# An antibody Fv against a Nevevirus VRR-NUC domain protein

The target was a VRR-NUC domain-containing protein from Nevevirus, possibly a single domain of it. The site spanned a loop, a central helix, the following strand and a helix near the C-terminus.

Target sequence: MNEAKFQNTVLKPRIKDTFPGCIVMKNDPNIIQGIPDLTVLYQDKYALLEVKKSRTAPHQPNQDYYIEEVQNMGGYARFVYPENIEEVLADMNLWFNK

Starting Fv: VH: EVQLLESGGGLVQPGGSLRLSCAASGFIFKEYQMAWVRQAPGKGLEWVSRIGLSPKNIHYADSVKGRFTISRDNSKNTLYLQMNSLRAEDTAVYYCAGRDLQSGIVQSGARDRLFEHWGQGTLVTVSS VL: DIQMTQSPSSLSASVGDRVTITCRASQSISDYLAWYQQKPGKAPKLLIYKASTLQTGVPSRFSGSGSGTEFSLTISGLQPDDFATYYCQQGYSDTITFGQGTKVEIK

Numbering runs sequentially along each chain, not by an antibody convention. Every structure and outcome here was computed, and none was measured in a lab. Each candidate was built on and compared with the reference, the best design up to that point.

## The periphery and the central helix

At the start, heavy-chain CDR-H2 lay against the central helix at target D64, Y65, E68 and N72. CDR-H1 met target R55 and H59, while CDR-H3 reached target N72, R78, F79 and L94.

The first candidate combined heavy-chain S108N and light-chain D31L, at positions with no steady target contact. Applied to this binder, the pair was predicted to be detrimental to binding. It had no reliable pose, and the contacts did not explain the loss.

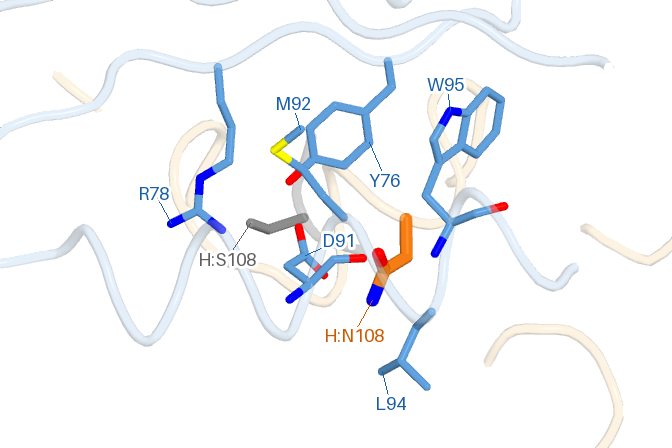
Heavy-chain S108N, laid onto the earlier pose near target Y76, R78, D91 and W95, with the old side chain gray, the new one orange and target residues blue. Throughout, dashed lines are the polar contacts of just the one model drawn; the discussion ignores those that don't recur across predictions.

Heavy-chain G52D replaced a glycine that grazed target E68. This swap was flagged as probably looser than the reference. No pose was dependable, perhaps because aspartate added bulk and negative charge beside a glutamate.

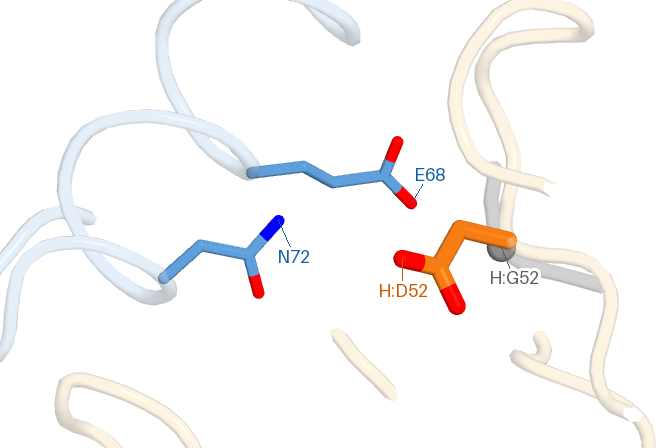
Heavy-chain G52D with target E68 and N72.

Heavy-chain A110G removed a methyl group from a residue with no consistent contact. Predicted affinity came out about even with the reference, which stayed. The glycine only brushed target Q71 and N72, apparently too lightly to matter.

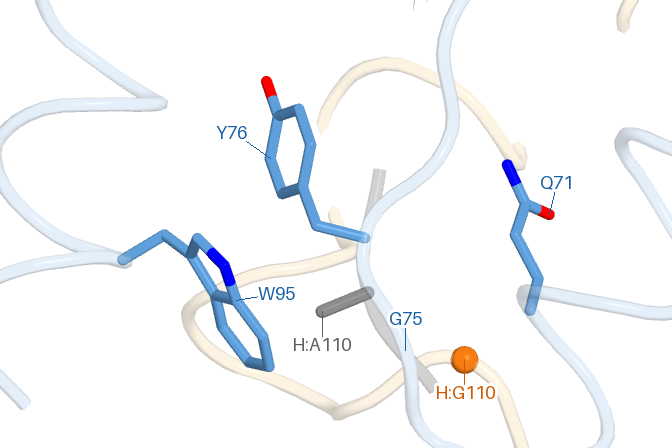
Heavy-chain A110G with target Q71, G75, Y76 and W95.

Heavy-chain S54H, V106D, S108E and A110P came together. S54 had packed against target D64 and Y65, with a backbone hydrogen bond to E68, and V106 had rested on target L94; the others had no stable contact. The set was predicted to be strongly detrimental, and its pose was uncertain. Aspartate plausibly suited the greasy L94 patch poorly, and proline may have strained CDR-H3, but neither was tested alone.

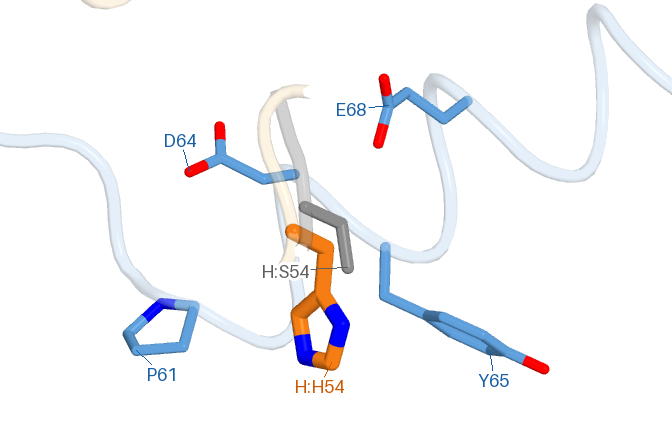
Heavy-chain S54H with target P61, D64, Y65 and E68.

## The H59 loop and the C-terminal helix

The next candidate carried heavy-chain K30Q, S103R, G104K and V106A. K30 had packed against target H59 and V106 against L94, while S103 skimmed target R78 and E87, and G104 skimmed E87. It was flagged as probably tighter and became the reference.

Heavy-chain Q30 kept the packing and hydrogen-bonded to target H59 and the A57 backbone. A106 nestled against target D91, L94 and W95, with backbone hydrogen bonds to D91 and K98. The K104 backbone bonded to target E87, while R103 stayed marginal. Elsewhere, heavy-chain E31 gained a hydrogen bond to target Y81, and the I105 backbone gained one to D91. The smaller alanine may have let the loop settle closer, though credit belonged to the group.

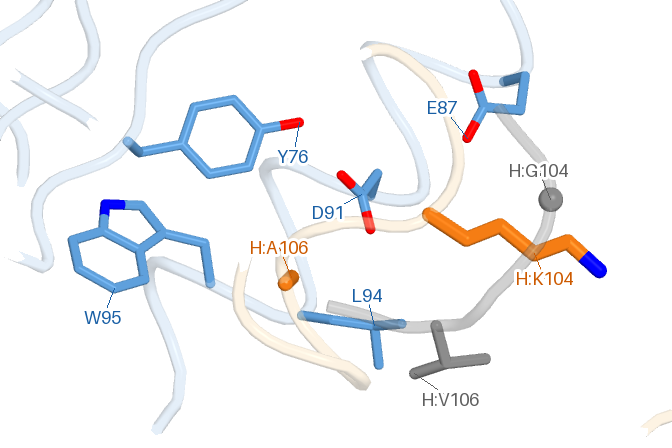
Heavy-chain V106A and G104K, with the old binder laid onto the new pose, near target Y76, E87, D91, L94 and W95.

Heavy-chain Q30T, E31M and K104A altered residues bonded to the target's H59 loop, Y81 and E87, respectively. They came with heavy-chain L53Q, where leucine had packed against target D64 and E68 and bonded to E68 through its backbone. Predicted affinity fell far behind the reference. No trustworthy pose emerged, possibly because several anchors were disturbed at once.

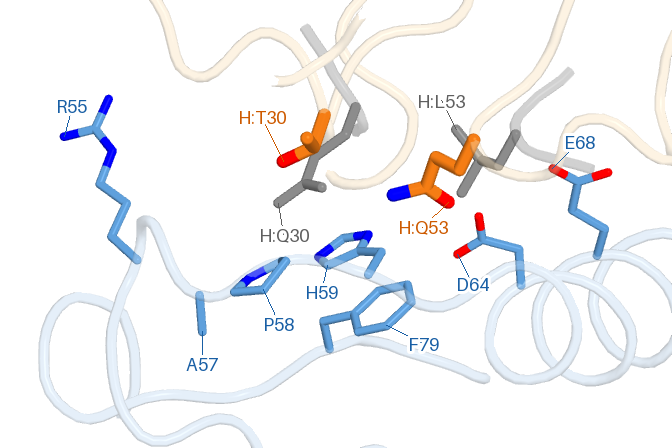
Heavy-chain L53Q and Q30T with target A57, H59, D64, E68 and F79.

## Around E68, Q71 and N72

Heavy-chain S54Y, N57F, L101Y and I105L followed. S54 had sat on target D64 and Y65, and N57 had hydrogen-bonded to target E68 and N72. L101 had a backbone bond to target Q71, and I105 packed against target Y76 and R78. Together the swaps were predicted to weaken binding.

Heavy-chain Y54 additionally reached target P61, Y101 lay against target E68 and Q71, and L105 added Q71. F57 packed against target Y65, E68 and E69 but could not form asparagine's hydrogen bonds. Covering an acidic surface with rings may have cost more than the packing returned.

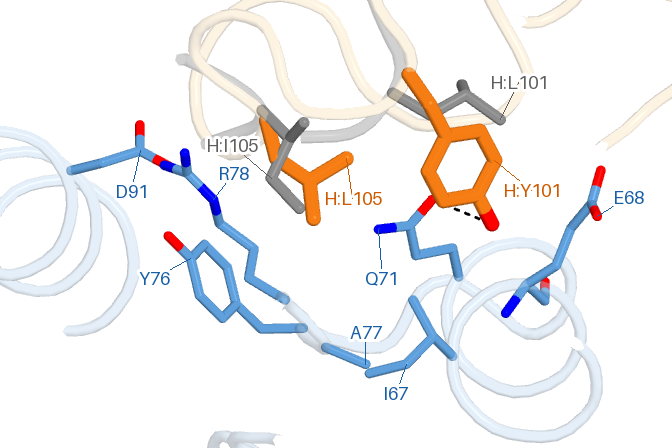
Heavy-chain I105L and L101Y with target E68, Q71, Y76, R78 and D91.

Heavy-chain A110G returned alongside light-chain T95L. A110 by now packed against target Q71, while T95 had no steady contact. This candidate was flagged as probably tighter, and both swaps entered the reference. G110 merely grazed Q71 and L95 made no lasting contact, so contacts did not explain the gain. A110G had been neutral on the earlier background, leaving the credit unresolved.

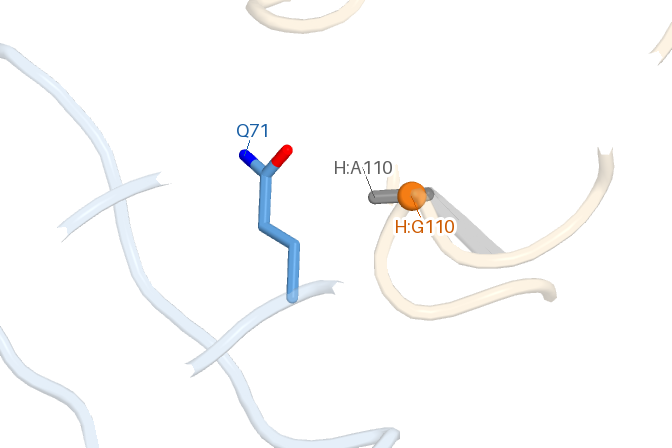
Heavy-chain A110G with target Q71.

Heavy-chain N57T, R103K, G109L and R113K came next. N57 had bonded to target E68 and N72, R103 had brushed target R78 and E87, R113 had brushed N72, and G109 had no regular partner. Modelled affinity came out behind the reference. T57 held E68 but lost N72, and the bond from heavy-chain K104 to E87 disappeared. The lysines stayed peripheral and L109 found no partner, so the lost bonds may have gone uncompensated.

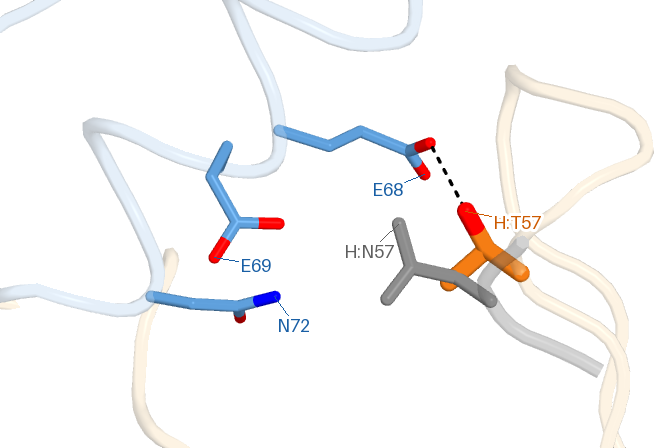
Heavy-chain N57T with target E68, E69 and N72.

## The polar rim

Another candidate paired heavy-chain Q30T and R111S. Q30 had packed against target H59 and bonded to the A57 backbone, while R111 lightly touched target Q71, N72 and G74. The pair was predicted to be detrimental. T30 kept the packing but lost the bond, probably for lack of reach, and S111 only grazed Q71. Heavy-chain Q33 gained a bond to target E68, but heavy-chain S54, N57 and K104 each lost contact with a target partner.

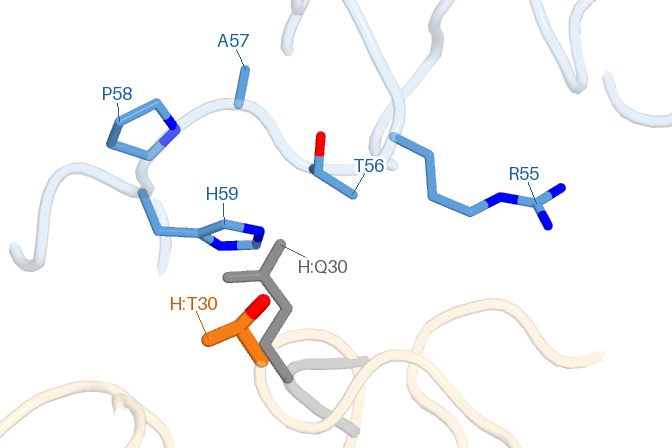
Heavy-chain Q30T with target R55, A57, P58 and H59.

Heavy-chain R113V changed an arginine that only just reached target N72. It was flagged as probably looser than the reference. Valine made no steady contact. So faint a lost contact explained little, although arginine may also have supported the loop's shape or complemented nearby acidic residues.

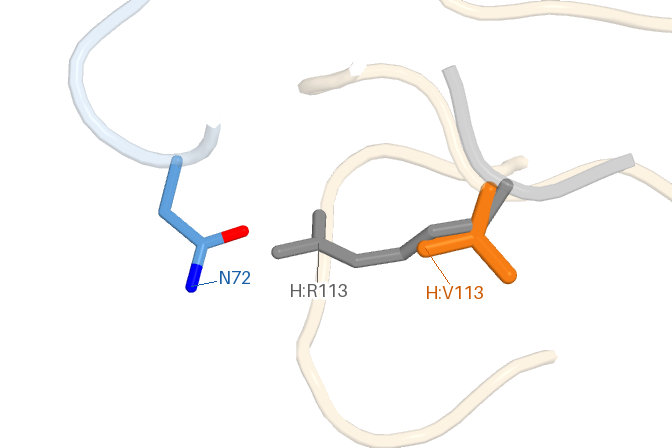
Heavy-chain R113V with target N72.

## The strand and its neighbors

Heavy-chain Q30H came with Q102M. Q30 had held target A57 and H59, while Q102 packed against target F79 and shared backbone-mediated bonds with R78 and F79. Predicted affinity came out roughly even, and the reference stayed. H30 bonded to H59 instead of A57, and M102 traded the F79 bond for packing on R78. These and smaller shifts nearby may have balanced out.

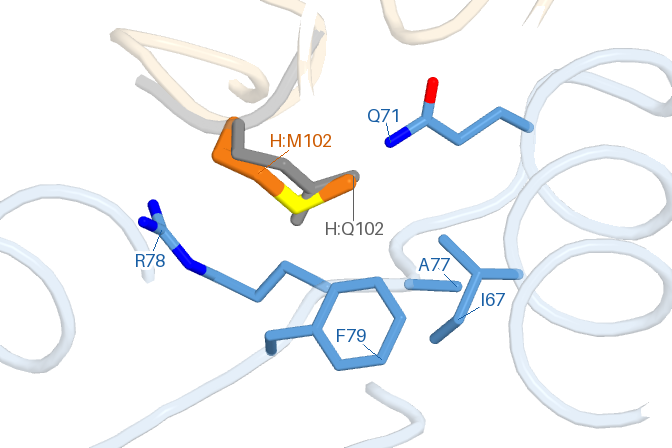
Heavy-chain Q102M with target Q71, A77, R78 and F79.

Heavy-chain A106N and G109N changed the alanine seated against target D91, L94 and W95 and a glycine without steady contact. They were predicted to be severely detrimental. N106 lost its packing and its backbone bonds to target D91 and K98, N109 barely met target G74, and heavy-chain I105 came off target R78. A larger polar side chain probably fitted the alanine's niche badly, though G109N may have contributed.

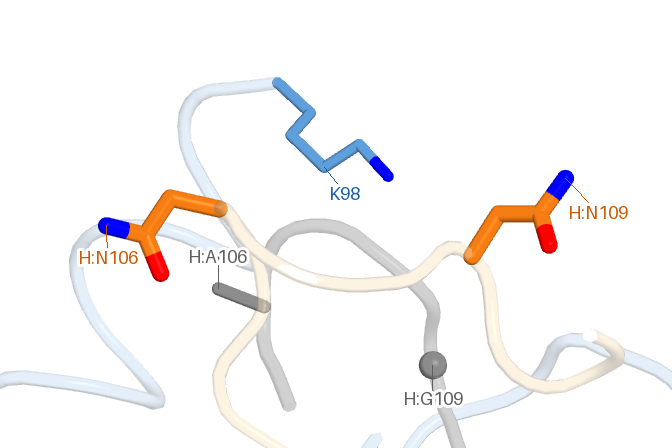
Heavy-chain A106N and G109N, with the old binder laid onto the new pose, near target K98.

Heavy-chain L101V shortened a residue whose backbone bonded to target Q71. It was flagged as probably tighter and became the reference. V101 kept that bond and packed against target F79. Heavy-chain E31 gained packing on target H59 and Y81, and Q33 bonded to target E68, although heavy-chain N57, Q102 and K104 gave up bonds to N72, R78 and E87, respectively. The compact, branched side chain may have allowed a snugger overall fit.

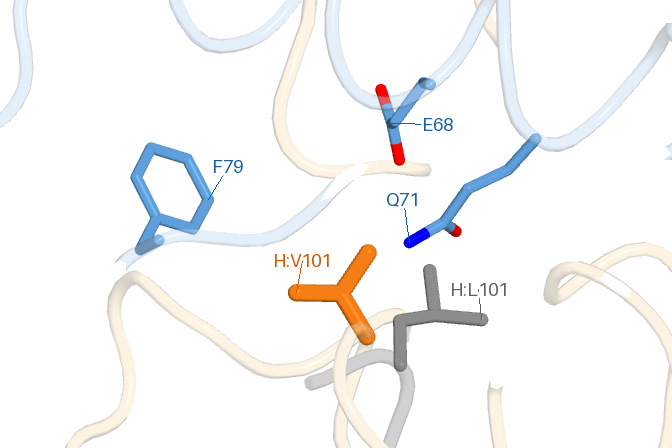
Heavy-chain L101V with target E68, Q71 and F79.

Heavy-chain Q30I, Q33R, S108G and G109N were tried together. Q30 had bonded to the target backbone at A57 and H59, Q33 had bonded to target E68, and S108 and G109 had hovered around target G74. Predicted affinity came out far behind the reference.

R33 formed a salt bridge with E68 and a bond to target Q71, and N109 packed against G74, while G108 lost touch. I30 lost its hydrogen bonds, as did heavy-chain Q102 to target Y81 and Q107 to target K98. Those losses may have outweighed the salt bridge and gains elsewhere.

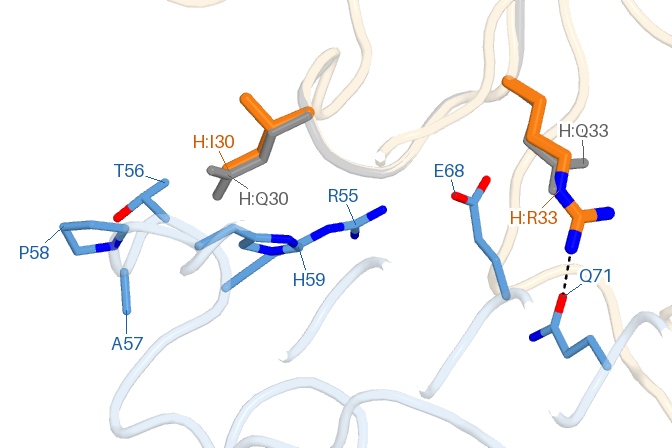
Heavy-chain Q30I and Q33R with target A57, H59, E68 and Q71.

## The whole interface

The best design was the L101V candidate, which also carried heavy-chain K30Q, S103R, G104K, V106A and A110G, plus light-chain T95L. It had a confidently modelled interface and was predicted to bind far better than the start.

Final Fv: VH: EVQLLESGGGLVQPGGSLRLSCAASGFIFQEYQMAWVRQAPGKGLEWVSRIGLSPKNIHYADSVKGRFTISRDNSKNTLYLQMNSLRAEDTAVYYCAGRDVQRKIAQSGGRDRLFEHWGQGTLVTVSS VL: DIQMTQSPSSLSASVGDRVTITCRASQSISDYLAWYQQKPGKAPKLLIYKASTLQTGVPSRFSGSGSGTEFSLTISGLQPDDFATYYCQQGYSDLITFGQGTKVEIK

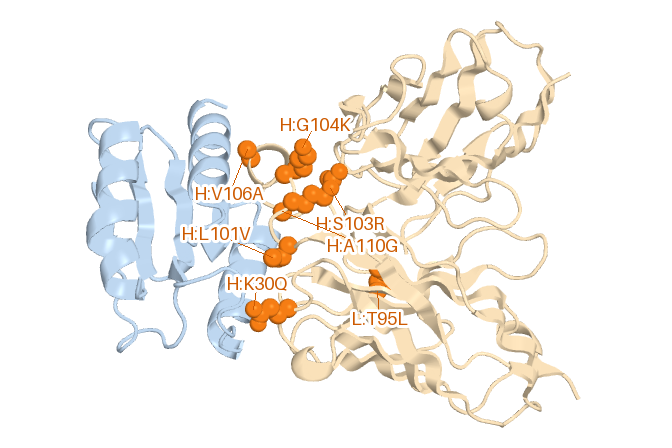
The final complex, with the target pale blue, the binder pale orange and side chains that differ from the start as orange spheres.

The predictions favored an interface carried by the heavy chain. Target A57 and H59 suited a hydrogen-bonding side chain with reach at heavy-chain 30, glutamine or perhaps histidine. The central helix suited leucine at heavy-chain 53, serine at 54 and neutral amides at 33 and 57 facing target E68. Along the strand, the favored heavy-chain residues were V101 against target F79, Q102 bonding to R78, F79 and Y81, and I105 against Y76 and R78. Target D91, L94 and W95 suited a small nonpolar residue at heavy-chain 106, with its backbone free to bond.

On single-swap evidence, the predictions argued against aspartate at heavy-chain 52 and valine in place of R113. Less certainly, since these came in groups, they disfavored aspartate or asparagine at heavy-chain 106, threonine or isoleucine at 30, larger residues at 109 and aromatic rings crowded against the central helix.